# Interface substitutions in an antibody Fv against threonine dehydratase

The starting design is an antibody Fv set against a mostly helical surface of threonine dehydratase from Bacillus solimangrovi. Every structure and binding effect described here is computed, not measured.

Target sequence: MEYSLNCKNSALPCQVIVDEDNGRFMLRNADTSGEYFNSLEQMVLWIQENWHNEDFHDPAEFQQMCKALKGAVHL

Starting design: VH: QVQLVQSGAELKKPGSSVKVSCKASGYDITLYFNNWVKQAPGQGLEWIGRIFGLYDSIHYNQDFKDKATLTVDKSTNTAYMELSSLRSEDTAVYYCARADQGVFEDWGQGTLVTVSS VL: DIQMTQSPSTLSASVGDRVTITCKASENIKSRLSWYQQKPGKAPKLLIYGASTLQTGVPSRFSGSGSGTDFTLTISSLQPDDFATYYCGQSYRRTTTFGQGTKVEVK

Backbone model:
């Protein structure tokens, strides 16, 4: 799974990559800084702490991604 | 439908402890920060702390770190707050709340804890 | 800790009035500010998050503005259901702090 979200105050999107088959969970902030996680659960926690609705031009798109990631934790 | 149901009112003596429960329905409690808030009689809201149950990531208001202990039981989908060494100033209504990105969208009905000799 | 200062502490108003409540943060919290309404004997209810976004189901007479340190909740035309206590709350980092509250009461 890959997501690209348009962030306020940046020309660069925030990106999320979830590759469960290879155990790769990573994201990139609008300032190009990156985070790598050992699990989807760790990624979900980090997003809950560090990303907010008001950081994105389309908060609904962000909320949809969060729901999808949380749903994948249960699978 | 998201719902948080708290345990009933408690009457306690000074020096005792109390454990307040907050049972969640409609979502997995471990996938959100669950928050606790104190409201003393006639007073405002005071944040106690929060817990992300999946990794026991816990953050306390410094004023409560030696007073409150937060836990989550995934098997019952229930958050708990234990208050120790109760004193009269611990008399308050205590709320649990589910936060999404630090926004308290859903609140329990509150639990009155009364501490009197 | 980030302190939140609300003004006024108490406000007397009539139905139809425009009501303005302010909240000031002790440091820059960007737009990480929510507004809550509480009626006696009930839990708080979320009205606004991200400083200006209305929660689903909240009447459009409520609006929020501000960023950084200075924030405002406005009720454009006060209704009978709006007599309550209002709190701002910030969650900029790993902690939350609330303003002391503003009681809006019948004039």
């Amino acid at each position: 799974m890959e997501y690209s979200l348009n962030c306020k105050n940046s020309a660069l999107p925030c990106q999320v990559i979830v590759d469960e088959d290879n155990g790769r969970f990573m994201l990139r902030n609008a300032d190009t800084s990156g985070e790598y996680f050992n699990s989807l659960e760790q990624m979900v926690l980090w997003i809950q702490e560090n990303w907010h609705n008001e950081d994105f031009h389309d908060p609904a798109e962000f909320q949809q991604m969060c729901k999808a990631l949380k749903g994948a934790v249960h699978l | 439908q998201v719902q948080l149901v708290q345990s009933g009112a408690e009457l306690k003596k000074p020096g005792s402890s109390v454990k307040v429960s907050c049972k969640a329905s409609g979502y997995d409690i471990t996938l959100y920060f669950n928050n606790w808030v104190k409201q003393a009689p006639g007073q405002g809201l005071e944040w106690i702390g929060r817990i992300f149950g999946l990794y026991d990531s816990i953050h306390y208001n410094q004023d409560f770190k030696d007073k409150a202990t937060l836990t989550v039981d995934k098997s019952t989908n229930t958050a708990y707050m234990e208050l120790s060494s109760l004193r009269s100033e611990d008399t308050a209504v205590y709320y649990c709340a589910r936060a999404d990105q630090g926004v308290f969208e859903d609140w329990g009905q509150g639990t009155l804890v009364t501490v009197s000799s | 800790d980030i302190q939140m200062t609300q003004s006024p502490s108490t406000l007397s108003a009539s139905v139809g009035d425009r009501v303005t409540i302010t909240c000031k943060a002790s440091e820059n919290i960007k737009s990480r500010l929510s507004w809550y309404q509480q009626k006696p004997g009930k839990a708080p209810k979320l009205l606004i998050y991200g400083a200006s976004t209305l929660q689903t189901g909240v009447p459009s007479r409520f609006s929020g503005s501000g960023s950084g340190t200075d924030f405002t909740l406005t009720i454009s035309s006060l209704q009978p259901d709006d007599f309550a206590t209002y709190y701002c709350g910030q969650s900029y980092r790993r902690t939350t702090t609330f303003g002391q509250g503003t009681k809006v009461e019948v004039k």

Binder residues are marked HC (heavy chain) or LC (light chain) and numbered sequentially along each chain. HC Phe33, Phe52, Tyr55 and Ser57 gather around target Leu45, while HC Leu31 lies against target Val73 and His74. In CDR-H3, HC Asp100 and Gln101 hydrogen-bond to target Gln48, and the aspartate also pairs with target Lys70. LC Arg32 forms salt bridges with target Glu54 and Asp55.

Each round modifies the best design so far, called the parent sequence.

## 1. HC L31Q and HC F52Y

The model says that HC L31Q with HC F52Y greatly weakens the interface. In the parent sequence, the leucine contacts target Val73 and His74, and the phenylalanine contacts target Leu45. The variant cannot be placed reliably. Both substitutions add polar groups at largely nonpolar contacts, a plausible cost, although their effects cannot be separated.

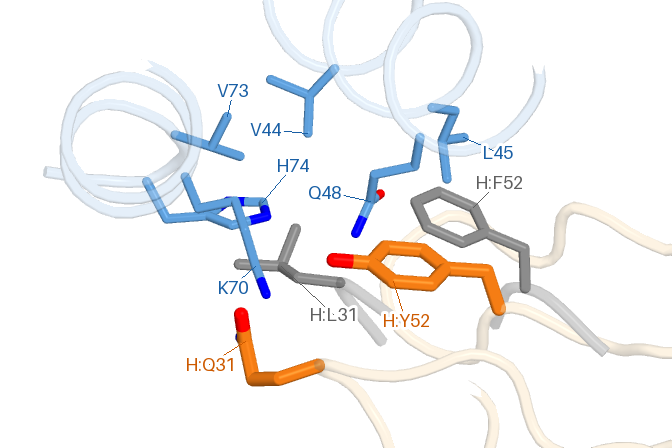
HC L31Q and F52Y, with old side chains gray, new ones orange and target residues, including Leu45, Val73 and His74, blue. Dashes in these pictures mark polar contacts in a single prediction; the description keeps to bonds found in a majority of the models.

## 2. HC F33W

All told, the HC F33W variant is predicted to bind far more weakly. HC Phe33, in CDR-H1, rests on target Leu45 and Glu49, and no dependable arrangement emerges with tryptophan. Since both residues are aromatic, the larger indole may simply not fit.

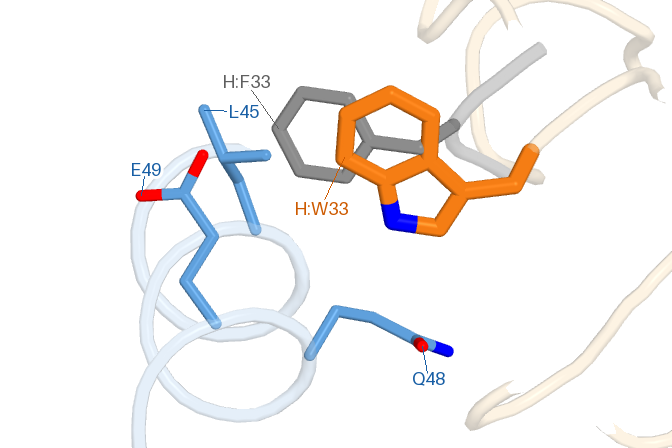
HC F33W beside target Leu45, Gln48 and Glu49.

## 3. HC L31R and HC Y32P

For this binder, HC L31R with HC Y32P is expected to hinder binding severely. These CDR-H1 neighbours originally cover target Lys70, Val73 and His74, but the variant's placement is uncertain. Arginine brings positive charge near the lysine, while proline removes an aromatic ring and may distort the loop. Either could be responsible.

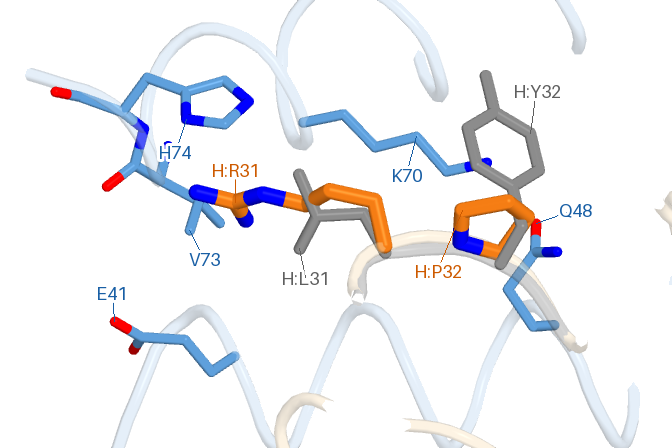
HC L31R and Y32P, overlaid on the parent pose, near target Lys70, Val73 and His74.

## 4. HC Y55E

Of the parent sequence and the HC Y55E variant, the better predicted binder is the variant. The CDR-H2 tyrosine hydrogen-bonds to target Ser39 and contacts target Glu41, Gln42 and Leu45. Glutamate keeps only the Glu41 and Leu45 contacts and sits beside a like charge, so the contacts do not explain the gain. HC Y55E is carried forward.

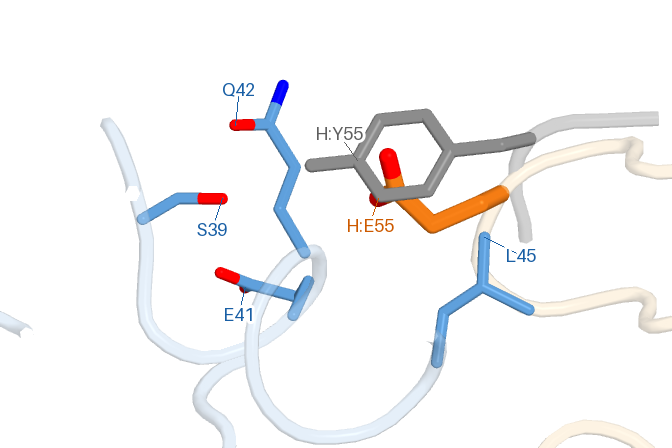
HC Y55E with target Ser39, Glu41, Gln42 and Leu45.

## 5. HC S57V

HC S57V is evaluated next, and the result is a tighter modelled binder than the parent sequence. Serine and valine both touch target Leu45, but valine's branched hydrocarbon probably complements leucine better than a hydroxyl does. Elsewhere, HC Asp28 gains a hydrogen bond to target His74. The valine is retained.

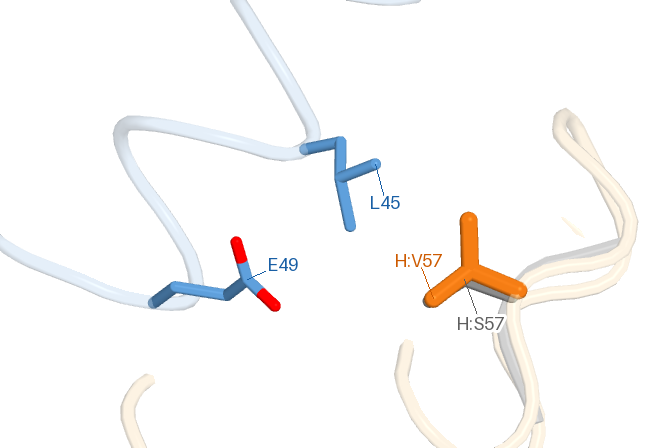
HC S57V beside target Leu45 and Glu49.

## 6. HC Q101N

The model indicates that HC Q101N strengthens the interface. In the parent sequence, this CDR-H3 glutamine hydrogen-bonds to target Gln48 and Gln63 and lies against target Trp51, His52 and Phe62. Asparagine keeps the Gln63 bond and much of the packing, and engages Gln48 through its own backbone. It also adds hydrogen bonds to the backbone of target Ile47 and Trp51. The shorter side chain appears to hold its amide at a better distance from the target main chain, and it joins the parent sequence.

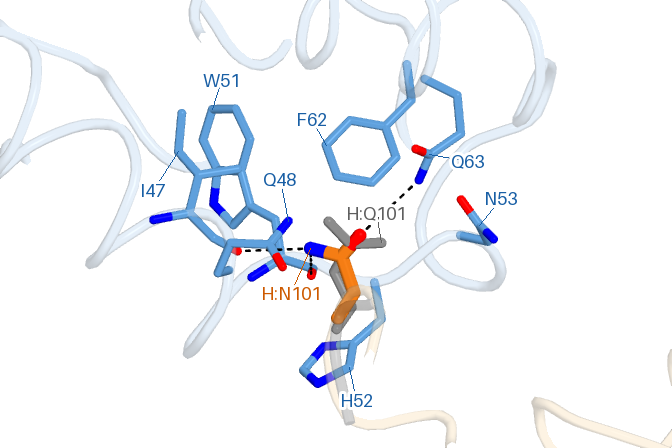
HC Q101N among target Ile47, Gln48, Trp51, Phe62 and Gln63.

## 7. HC N101K

Overall, the HC N101K variant is computed to bind much more weakly. The asparagine's well-defined hydrogen bonding gives way to a complex with no reliable geometry. Lysine is longer, charged and unable to accept hydrogen bonds through its side chain, so it probably suits this site poorly. Asparagine stays.

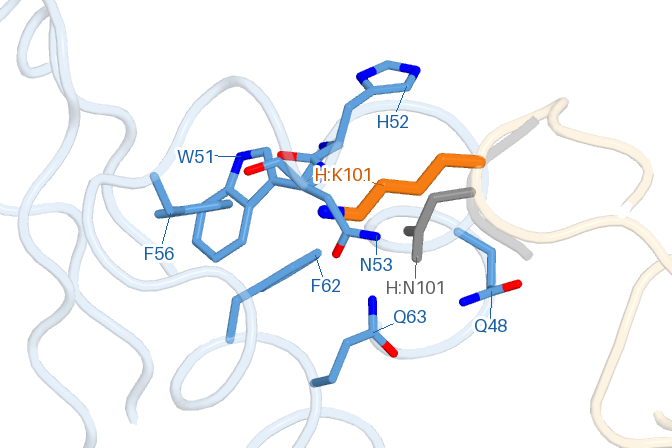
HC N101K, overlaid on the parent pose, near target Gln48, Trp51, Phe62 and Gln63.

## 8. HC R50M and LC Y49R

In this Fv, HC R50M with LC Y49R is predicted to hinder binding greatly. Beforehand, HC Arg50 forms a salt bridge with target Glu49, and the framework residue LC Tyr49 leans on target Asn53. Methionine cannot form that ion pair, and arginine lacks the tyrosine ring. The variant's contacts are unresolved, and neither substitution can be blamed alone.

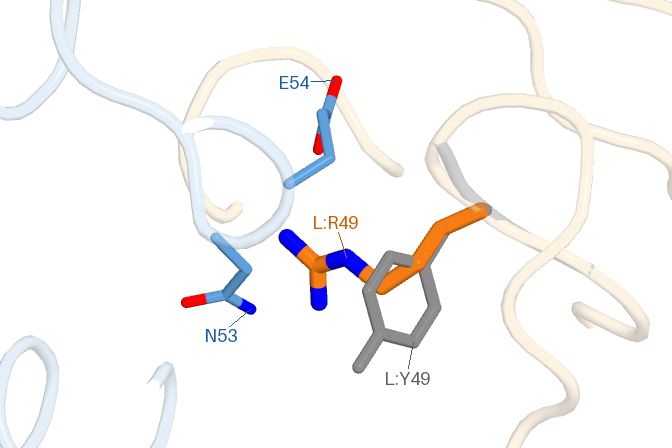
LC Y49R, overlaid on the parent pose, near target Asn53 and Glu54.

## 9. LC G50S

Between the parent sequence and the LC G50S variant, the better predicted binder is the parent, by a wide margin. The CDR-L2 glycine only grazes target Glu54, whereas serine presses against it and forms a hydrogen bond. However, HC Arg50 loses its salt bridge with target Glu49, and HC Asn101 its packing against target Trp51. The added side chain may shift the Fv enough to outweigh the local gain.

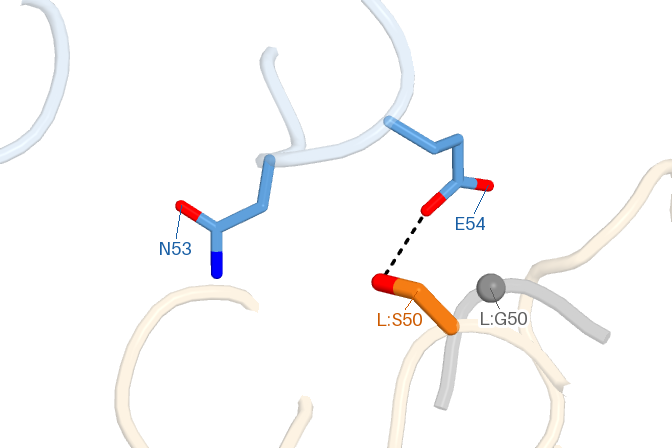
LC G50S beside target Asn53 and Glu54.

## 10. HC F52L and HC G102S

HC F52L and HC G102S are evaluated together, giving a far looser modelled binder than the parent sequence. HC Phe52 originally sits on target Leu45, and HC Gly102 just brushes target Gln48. The variant has no convincing placement. Losing the flat ring or crowding CDR-H3 could each contribute.

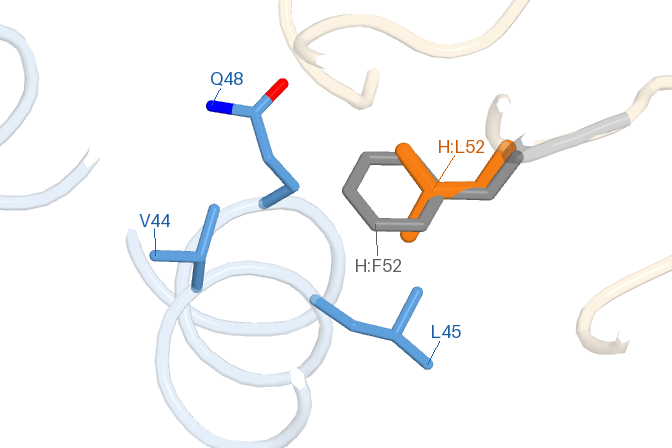
HC F52L, overlaid on the parent pose, near target Val44, Leu45 and Gln48.

## 11. LC R32Y

According to the model, LC R32Y leaves the interface about as strong as before. The CDR-L1 arginine hydrogen-bonds to target His52 and pairs with target Glu54 and Asp55. Tyrosine lies against the same residues and hydrogen-bonds to Asp55, while HC Arg50 and LC Arg94 lose their salt bridges with target Glu49. Aromatic packing may offset the lost ion pairs. With no clear gain, the parent sequence keeps arginine.

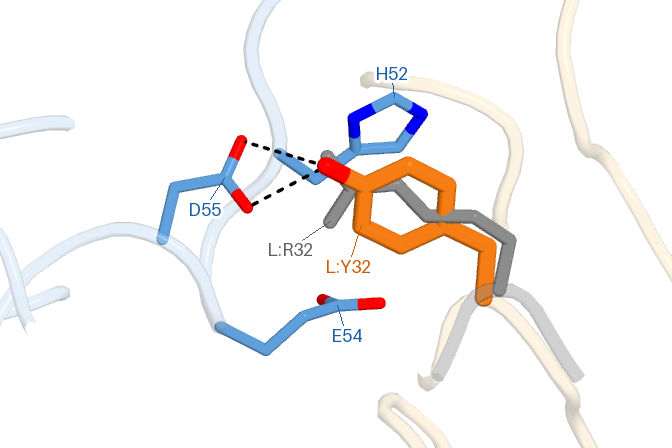
LC R32Y with target His52, Glu54 and Asp55.

## 12. HC E55Y

On balance, the HC E55Y variant is expected to bind far more weakly. The restored tyrosine regains target Ser39 and Gln42 and still touches target Glu41, but lacks glutamate's contact with target Leu45. HC Leu54 also parts from target Val73, and LC Arg94 from target Glu49. The result agrees with round 4 and suggests that the bulky ring may compromise the wider fit. Glutamate stays.

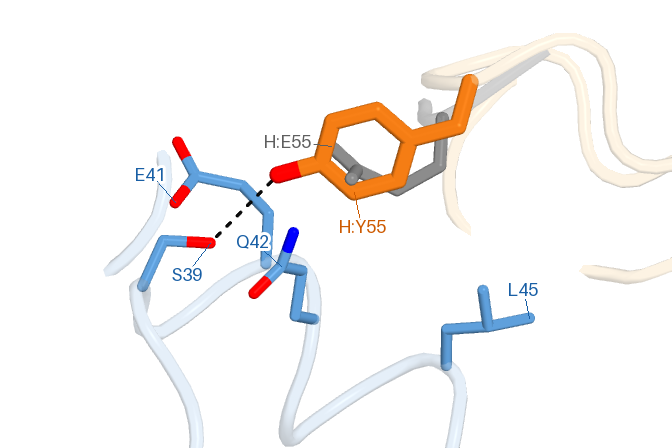
HC E55Y with target Ser39, Glu41, Gln42 and Leu45.

## 13. HC G53A and LC R93S

For this binder, HC G53A with LC R93S is predicted to help binding. Neither position, in CDR-H2 and CDR-L3 respectively, contacts the target consistently before or after, although HC Glu55 now reaches target Gln42. The benefit is presumably indirect, perhaps through loop shape, and cannot be assigned to either substitution. Both are carried forward.

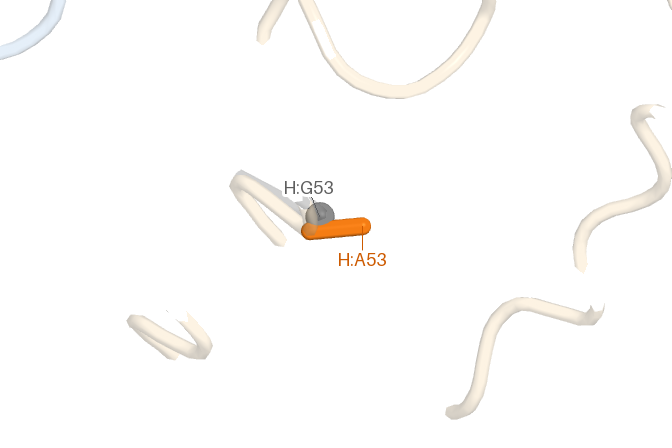
HC G53A, with no target residue close enough to be drawn.

## 14. HC L31R

Of the parent sequence and the HC L31R variant, the parent is by far the better computed binder. HC Leu31 nestles against target Lys70, Val73 and His74, whereas the arginine variant finds no trustworthy orientation. Arginine probably matches valine poorly and may repel the lysine. This substitution from round 3 is thus damaging even without the proline.

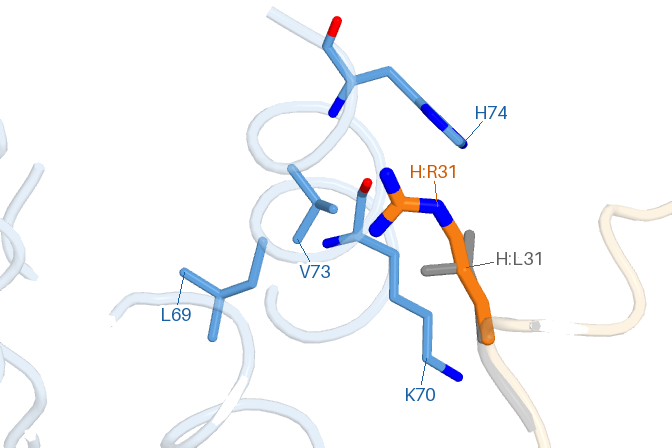
HC L31R, overlaid on the parent pose, near target Leu69, Lys70, Val73 and His74.

## 15. HC Y32E and HC F52E

The pair under evaluation is HC Y32E and HC F52E, and the result is a much looser predicted binder. In the parent sequence, HC Tyr32 lies along target Lys70 and hydrogen-bonds to it, while HC Phe52 covers target Leu45. The variant's geometry is uncertain. Glutamate could in principle pair with the lysine, but removing both rings and putting a charge against leucine may cost more.

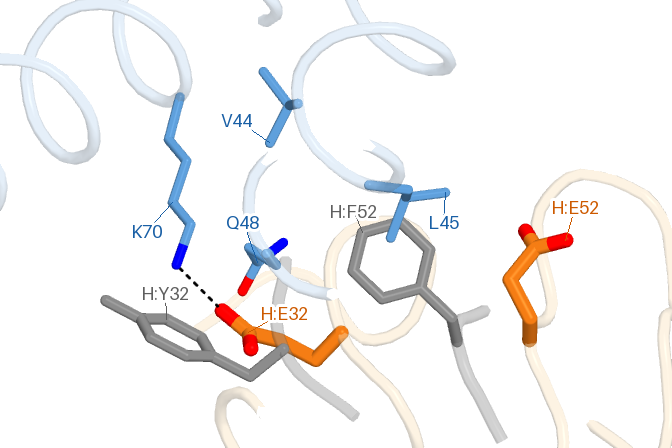
HC Y32E and F52E near target Val44, Leu45, Gln48 and Lys70.

## Final design

The best design is the round 13 variant, which carries HC G53A, Y55E, S57V and Q101N with LC R93S. It is predicted to bind far better than the starting design, and its interface is modelled with confidence.

Final sequence: VH: QVQLVQSGAELKKPGSSVKVSCKASGYDITLYFNNWVKQAPGQGLEWIGRIFALEDVIHYNQDFKDKATLTVDKSTNTAYMELSSLRSEDTAVYYCARADNGVFEDWGQGTLVTVSS VL: DIQMTQSPSTLSASVGDRVTITCKASENIKSRLSWYQQKPGKAPKLLIYGASTLQTGVPSRFSGSGSGTDFTLTISSLQPDDFATYYCGQSYSRTTTFGQGTKVEVK

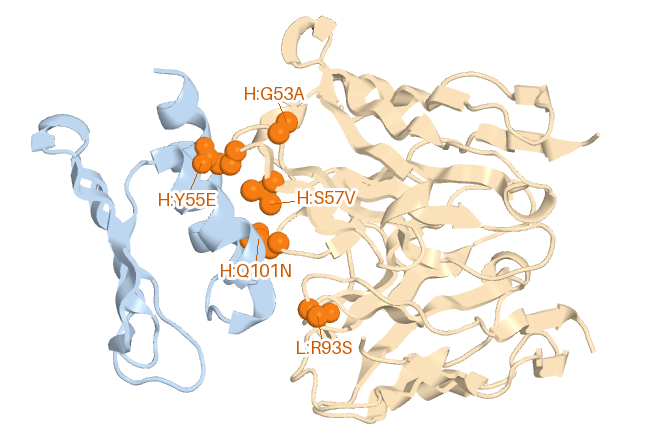
The final complex, with the target pale blue, the binder pale orange and side chains that differ from the start as orange spheres.

## What this target wants from a binder

The predictions favor nonpolar cover for target Leu45, supplied by HC Phe33, Phe52 and Val57, and for target Val73, supplied by HC Leu31 and Leu54. Nearby, they prefer glutamate to tyrosine at HC 55. At HC 101 they favor a short amide that bonds to the backbone of target Ile47 and Trp51.

Complementary charges complete the modelled interface: HC Asp100 meets target Lys70 alongside HC Tyr32, HC Arg50 and LC Arg94 meet target Glu49, and LC Arg32 meets target Glu54 and Asp55. Tyrosine serves about equally at LC 32, so not every salt bridge appears essential.

The predictions argue against positive charge at HC 31 or HC 101, tryptophan at HC 33, and even a small serine in place of LC Gly50. Every replacement of HC Phe52 also fares badly, though always alongside another substitution. An added hydrogen bond is not enough by itself, since LC Ser50 and HC Tyr55 each bring one while predicted binding falls.